User: The target is a type II toxin-antitoxin system RelE/ParE family toxin from Sulfurimonadaceae.

Target sequence: MLIVRTKYFILTLQHSLNYIAQDKVSAAVKFKKDLDKQINNLVNFPYKYRQSNYYENETIRDMTFKAYTIIYKIKEDEKIVEILEIFHKNLPLQEEK

Starting minibinder: MSEIFERLIENVRILIKLFKDDVKYEEDPDFIKAMAEYLIYQMERQTGKEVTEEEKREMYEVVVKIYESIFLSQ

Modelled complex:
Amino acid sequence: MLIVRTKYFILTLQHSLNYIAQDKVSAAVKFKKDLDKQINNLVNFPYKYRQSNYYENETIRDMTFKAYTIIYKIKEDEKIVEILEIFHKNLPLQEEK
Amino acid sequence: MSEIFERLIENVRILIKLFKDDVKYEEDPDFIKAMAEYLIYQMERQTGKEVTEEEKREMYEVVVKIYESIFLSQ
Repeated sequence: MLIVRTKYFILTLQHSLNYIAQDKVSAAVKFKKDLDKQINNLVNFPYKYRQSNYYENETIRDMTFKAYTIIYKIKEDEKIVEILEIFHKNLPLQEEK
Repeated sequence: MSEIFERLIENVRILIKLFKDDVKYEEDPDFIKAMAEYLIYQMERQTGKEVTEEEKREMYEVVVKIYESIFLSQ
């Protein structure tokens, strides 16, 4: 299976990293590096995490990482794990409209 | 504040590089806009001075150049 990051995930990750980098850029670097490791593990275990509490779809899953939620979709027919967005529960959500 | 600006430019470079393997080599105006806004915000926060429209344009151009250096001249 391949990992594909959506444009919306890249944008929401960028906003999260920019927020973290207000304190220390080195913390944003570590966060991205550790997050990438967790995302890459989804290739091996795409159903490891629960069905999303945010979407009514069994193929959409929530990964929790350091108080952030990463929402991803398993596209079995395409052999793709699609990373959709990241957010912090204590920060405003950016809704796609 | 030349020292603040130079430090923030290095931070922008570091933050853009984090996406080197995640983003295609095509220019992404939304990504560039978000990085320019970070730079502008940090400049205002750390200097205590409002960034002028001319300065914003210069900061956008610097961010574009950094983006091109990382993604387009590989």

Model: Every structure and binding verdict here comes from computation rather than experiment.

User: The first candidate makes the binder edits L18->Y and M35->I. L18, in helix 1, rests on target V29 and K32, while M35, in helix 2, touches target Q14. What happens?

Model: Computed binding goes down sharply. The model cannot place this candidate with confidence, so there are no new contacts to interpret. Tyrosine may be too bulky, but either edit could be responsible. The starting design remains the template, the best so far, on which each candidate is built.

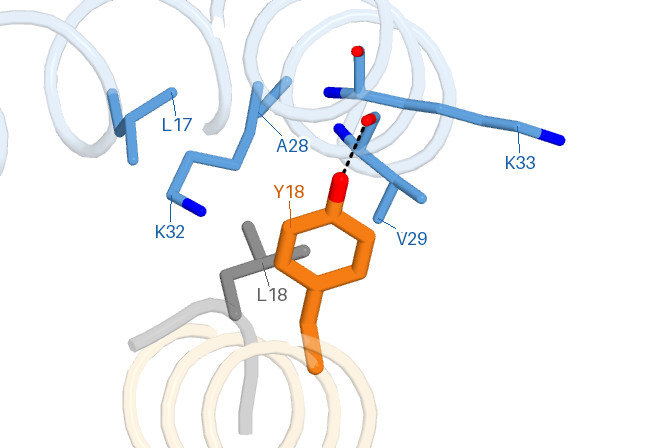
L18->Y near target V29 and K32, with the old side chain gray, the new one orange and target residues blue. Throughout, dashed lines are the polar contacts of just the one model drawn; some don't hold up in repeat predictions, and the text doesn't count them.

User: What about L15->M with L18->E? L15 sits against target A28, and L18 against V29 and K32.

Model: This pair is far less likely to bind, by the model. The binder shifts, M15 meets target A21 and V25, and binder D22 loses its salt bridge to target R5. E18 keeps leucine's partners, but a charge probably suits the hydrophobic V29 poorly.

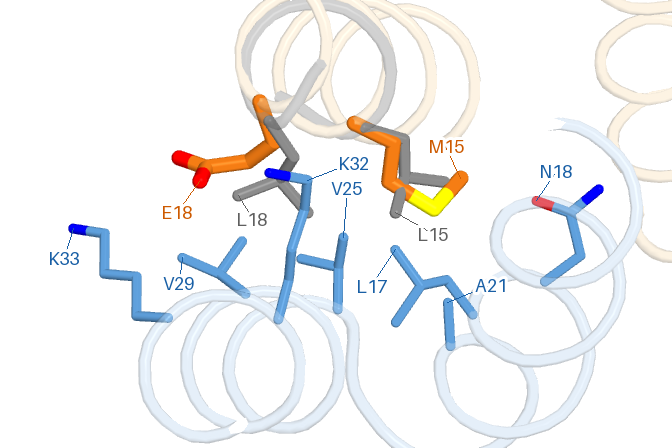
L15->M and L18->E beside target A21, V25, V29 and K32.

User: In helix 2, how do D30->T and F31->V fare? D30 has no stable partner, and F31 leans on target I10.

Model: They underperform in silico. In a shifted pose, T30 touches target L11, while V31 gives up I10 and makes a backbone hydrogen bond to target Q14. Valine may be too short to cover the surface that the ring does.

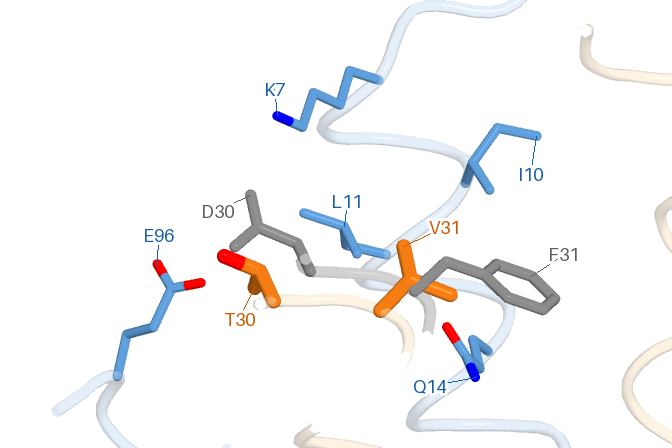
D30->T and F31->V near target I10, L11 and Q14.

User: Next are F19->M and M35->Q. F19 nestles among target I10, L13, Q14, L17 and K32, and M35 touches Q14.

Model: The predicted effect is positive, and this becomes the template. M19 keeps the same neighbors, while Q35 hydrogen-bonds to target Q14 and N18. The binder repositions, adding hydrogen bonds from its A34 backbone to N18 and from its Q42 to the backbone of target Q22. A flexible hydrophobic chain at 19 and an amide facing amides both make chemical sense, though their shares cannot be separated.

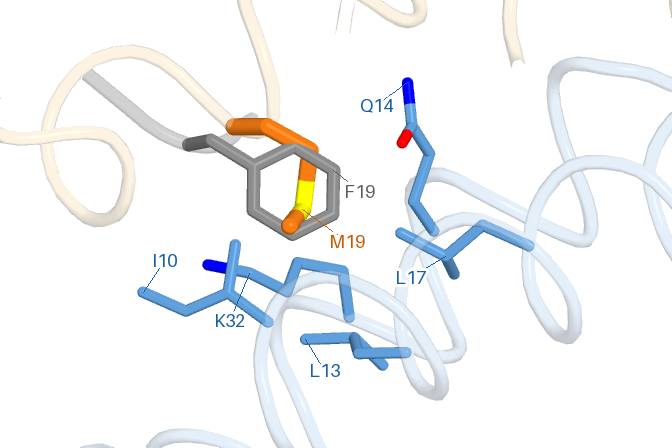
F19->M among target I10, L13, Q14, L17 and K32.

User: In this template, F31 lies against target Q14 and bonds to it through the backbone. What does F31->W do?

Model: It is predicted to diminish binding. W31 keeps the hydrogen bond but packs against target I10 instead of Q14. The larger ring may fit awkwardly, though the contacts give no clear cause.

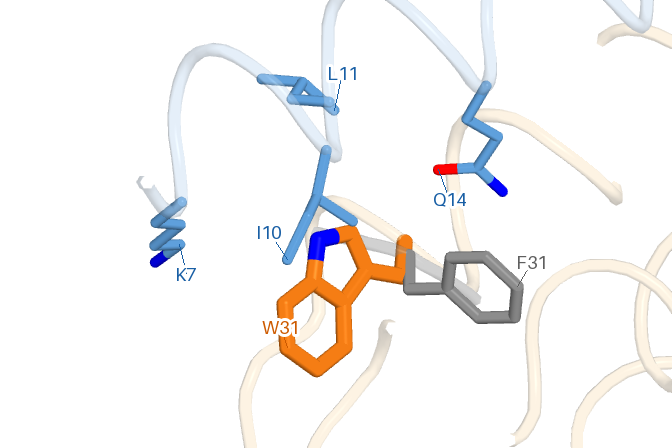
F31->W near target K7, I10, L11 and Q14.

User: And F31->Y with R45->Q? F31 contacts target Q14, and R45 hydrogen-bonds to the backbone of target Q22.

Model: Computed binding holds about level, so the template stays. Y31 spreads over target K7, I10 and L11 and keeps the backbone bond, while Q45 has no lasting partner. Either both edits are tolerated or their effects cancel.

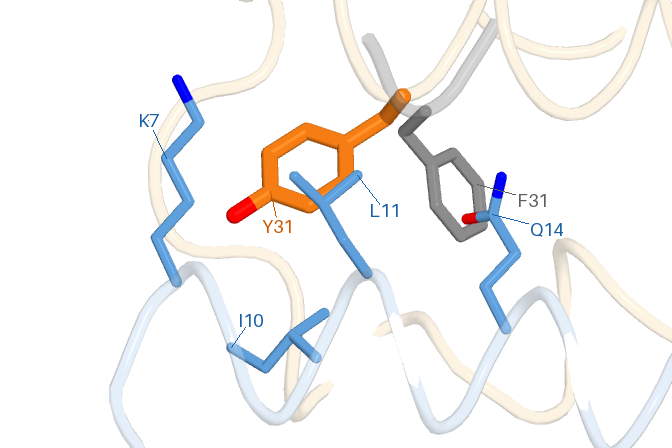
F31->Y beside target K7, I10, L11 and Q14.

User: Now D30->I and Q35->T. D30 touches target L11, and Q35 hydrogen-bonds to target Q14 and N18.

Model: The model rates this candidate less likely to bind. I30 still touches L11, but T35 bonds only to Q14. Threonine's short reach, which leaves N18 unpaired with this position, is a plausible cause, though the lost charge at 30 may contribute.

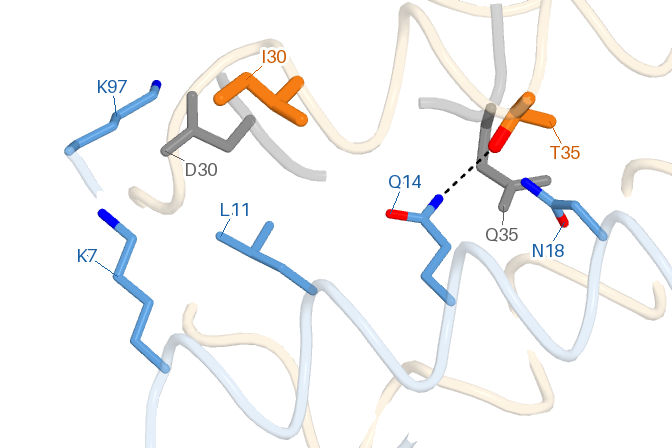
D30->I and Q35->T near target K7, L11, Q14 and N18.

User: What follows from L15->H and Y38->W? L15 rests on target A21 and V25, and Y38 on target N18 and A21.

Model: The predicted effect is strongly negative. Both new residues hydrogen-bond to N18, but H15 leaves V25 and W38 leaves A21. Binder A34 and Q42 also lose their hydrogen bonds, and binder Y41 comes off target Q22. The new rings seem to converge on N18 at the expense of the surrounding fit.

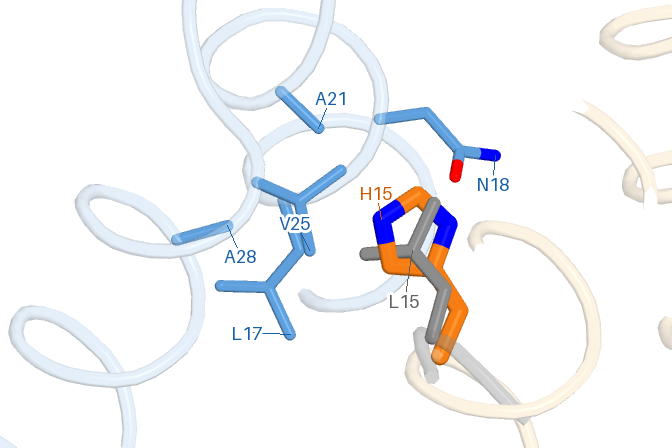
L15->H near target N18, A21 and V25.

User: Consider L18->W with Q35->N. L18 packs against target V29 and K32, and Q35 bonds to target Q14 and N18.

Model: That candidate underperforms badly in silico. N35 keeps both partners. W18 stays on V29 but trades its packing against K32 for a backbone bond, and binder Q42 and R45 lose their bonds to target Q22. Tryptophan's bulk is the likelier culprit, perhaps nudging the binder out of position.

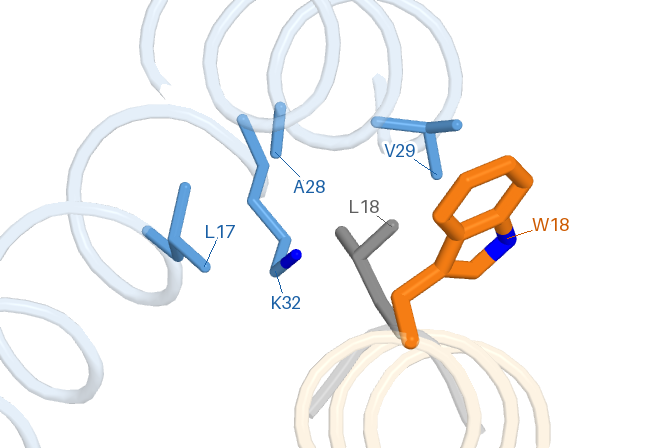
L18->W beside target L17, A28, V29 and K32.

User: How about Q35->K and Y38->E? Q35 bonds to target Q14 and N18, and Y38 covers N18 and A21.

Model: Computed binding goes down steeply. K35 keeps a hydrogen bond to N18, but E38 loses A21, and binder Y41 and Q42 lose their contacts with target Q22. Neither charge finds a salt bridge on the target, so this neutral patch probably offers little in return for the missing ring.

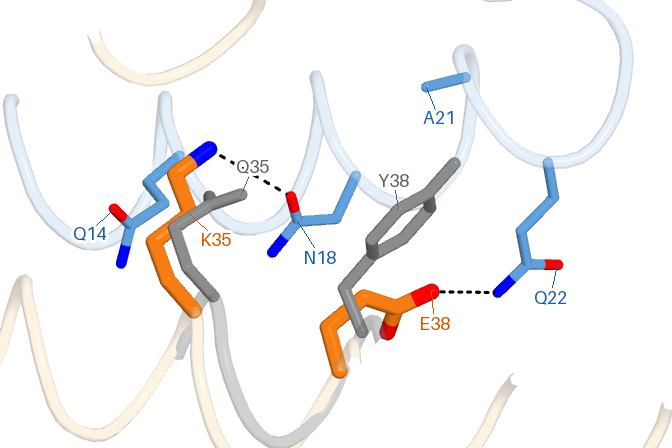
Q35->K and Y38->E near target Q14, N18, A21 and Q22.

User: Back in helix 1, what of N11->D and L15->F? Both original residues touch target V25, and L15 also touches A21.

Model: Together they are predicted to diminish binding greatly. D11 stays on V25, while F15 moves to target A21 and A28. Binder M19 loses target L17, and binder Q35 loses its bond to target N18. A rigid ring at 15 may wedge the helices apart.

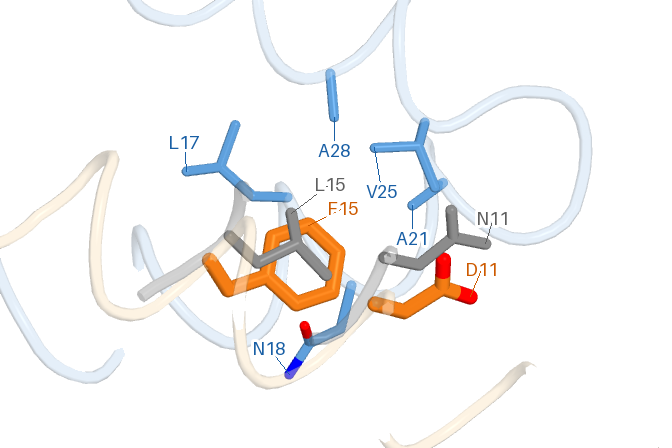
N11->D and L15->F near target L17, A21, V25 and A28.

User: What if the only edit is Q35->H, replacing the glutamine that bonds to target Q14 and N18?

Model: The predicted effect is negative. H35 packs against Q14 and bonds to it, but misses N18. Threonine loses the same bond, and this lone edit strengthens the inference that N18 is the partner that matters.

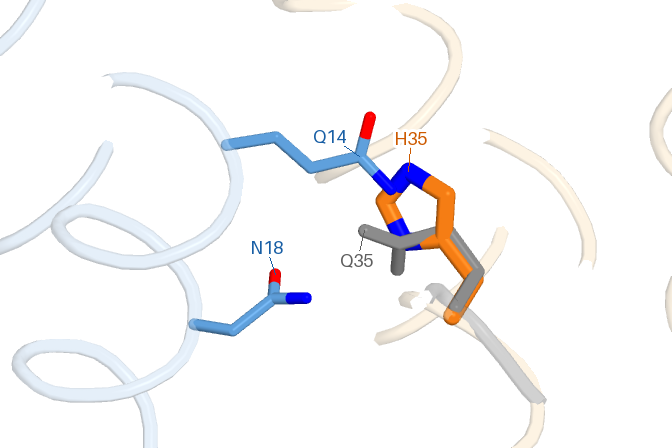
Q35->H beside target Q14 and N18.

User: And Y38->F on its own? Y38 lies over target N18 and A21.

Model: It outperforms in silico and becomes the template. F38 contacts target H15, N18, Y19 and Q22, while binder L15 picks up target L17 and binder F31 regains target I10. Some contacts go, including the bond from binder A34. Without a hydroxyl to accommodate, the ring can probably settle more comfortably against the target helix.

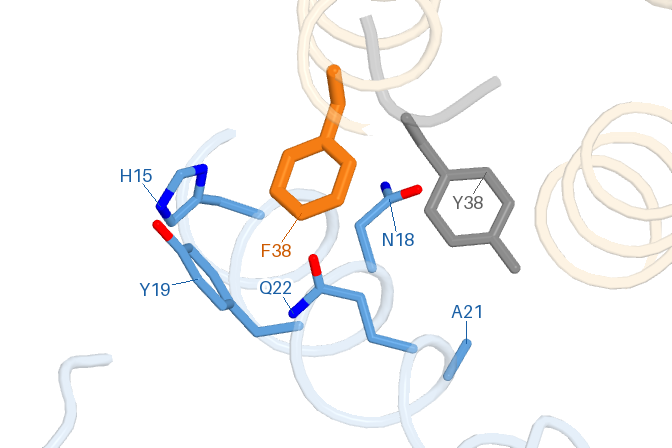
Y38->F near target H15, N18, Y19, A21 and Q22.

User: Now N11->D and Q35->N appear together. N11 touches target V25, and Q35 bonds to target Q14 and N18.

Model: This candidate is more likely to bind, by the model, and both edits join the template. D11 stays on V25, and N35 bonds only to N18. Binder A34 recovers its bond to N18, F38 gains target A21, and Y41 returns to target Q22. The shorter amide may let helix 2 sit closer, but neither edit can claim the credit alone. The result also suggests that L18->W and L15->F cause the losses in the earlier pairings.

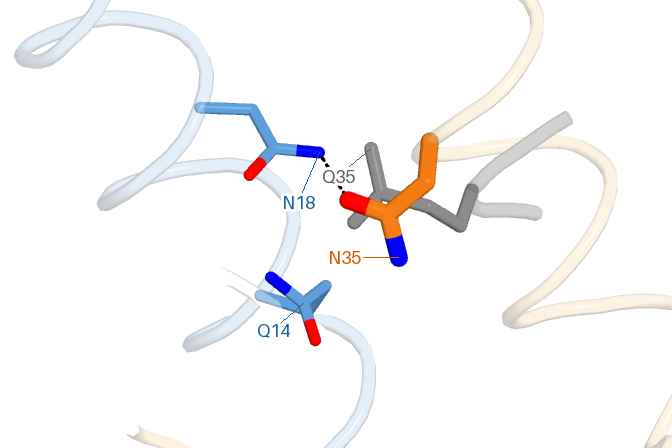
Q35->N beside target Q14 and N18.

User: D30 now forms a salt bridge with target K7 and touches L11. What does D30->E do?

Model: Predicted binding is essentially unchanged, and the edit is not kept. E30 retains L11 without the salt bridge, which suggests that this charge pair adds little.

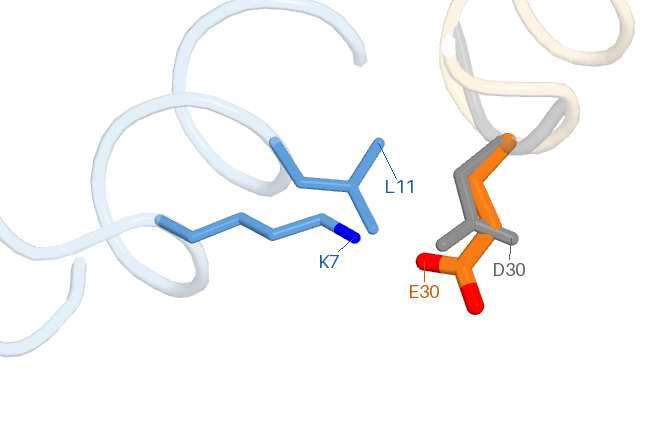
D30->E near target K7 and L11.

User: What about S73->A, in the binder's tail, where serine makes no lasting target contact?

Model: The predicted effect is neutral, so the template stands. Alanine also stays clear of the target, as expected this far from the interface.

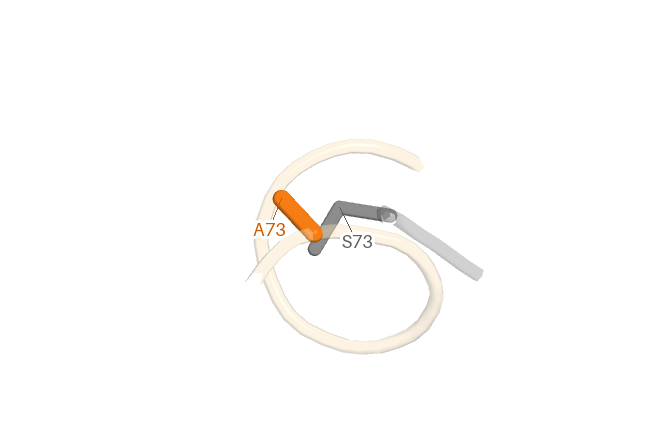
S73->A, with no target residue close enough to draw.

User: Next come F38->K and Y41->E. F38 lies across target N18, A21 and Q22, and Y41 rests on Q22.

Model: The pair is much less likely to bind, by the model. K38 touches only N18, E41 has no regular partner, and binder F31 loses target I10 and L11. Charged chains probably cannot replace the broad packing surface of these rings.

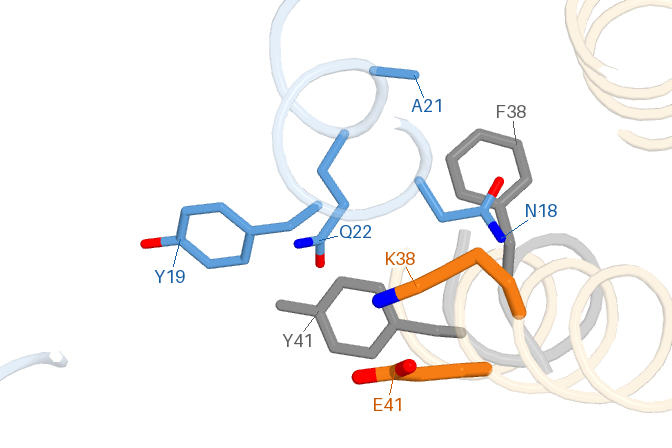
F38->K and Y41->E near target N18, A21 and Q22.

User: How do L15->A and D28->R fare? L15 touches target L17, A21 and V25, and D28, in the loop, forms a salt bridge with target K7.

Model: They perform on par with the template in silico and are not carried forward. R28 has no stable contact. A15 meets target L17 and N18 and makes a backbone bond to Q14, while binder L8, D11 and L18 find new partners. Helix 1 seems to adjust around a smaller residue, and the loop's salt bridge looks dispensable here.

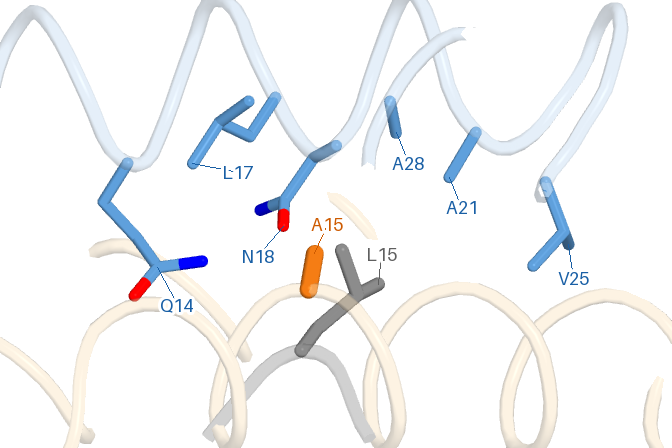
L15->A near target Q14, L17, N18, A21 and V25.

User: And D28->Q with F38->M? D28 pairs with target K7, and F38 covers target N18, A21 and Q22.

Model: Computed binding goes down heavily. Q28 loses the salt bridge, M38 keeps only N18, and binder A34 loses its bond to that residue. Since the previous candidate tolerates losing D28, the missing ring is the likelier cause. Being hydrophobic appears not to be enough at 38.

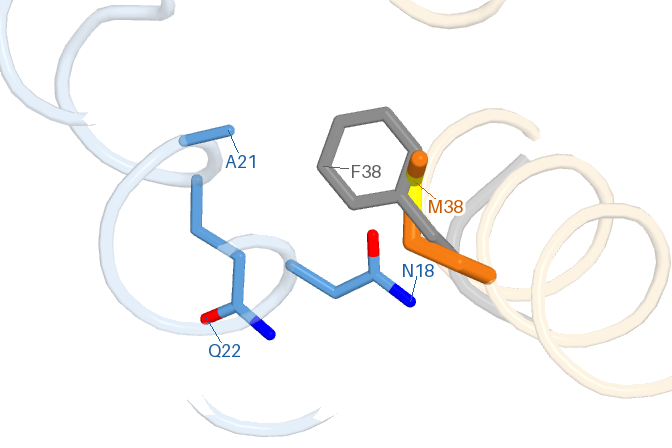
F38->M beside target N18, A21 and Q22.

User: Which design comes out best overall, and what does this target want from a binder?

Model: The best carries N11->D, F19->M, M35->N and Y38->F. It is far more likely to bind than the starting design, by the model, and its interface is confidently predicted.

Final sequence: MSEIFERLIEDVRILIKLMKDDVKYEEDPDFIKANAEFLIYQMERQTGKEVTEEEKREMYEVVVKIYESIFLSQ

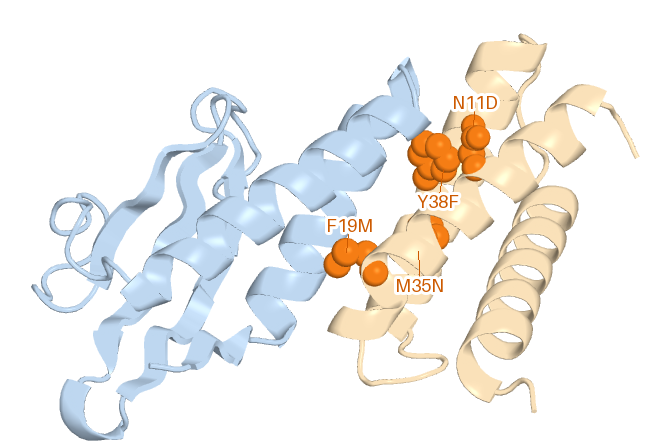
The whole final complex, with the target pale blue, the binder pale orange and the side chains that differ from the start as orange spheres.

On binder helix 1, the predictions favor moderately sized hydrophobic residues: methionine at 19 among target I10, L13 and L17, leucine at 18 against target V29 and K32, and leucine or alanine at 15. Every candidate that replaces L18, or puts methionine or a ring at 15, scores far lower, though each also carries another edit. Binder D11 and I14 rest on target V25, and binder D22, never edited, forms salt bridges with target R5 and K32.

On helix 2, they favor phenylalanine, or perhaps tyrosine, at 31 over target I10 and L11, a neutral amide at 35 that hydrogen-bonds to target N18, and phenylalanine at 38 across target N18, A21 and Q22. Binder Y41, Q42 and R45 complete the contact around Q22, while the salt bridges from binder D28 and D30 to target K7 seem to matter less.

The predictions argue against tryptophan or valine at 31, residues at 35 that miss N18, and charged, flexible or oversized replacements for the ring at 38.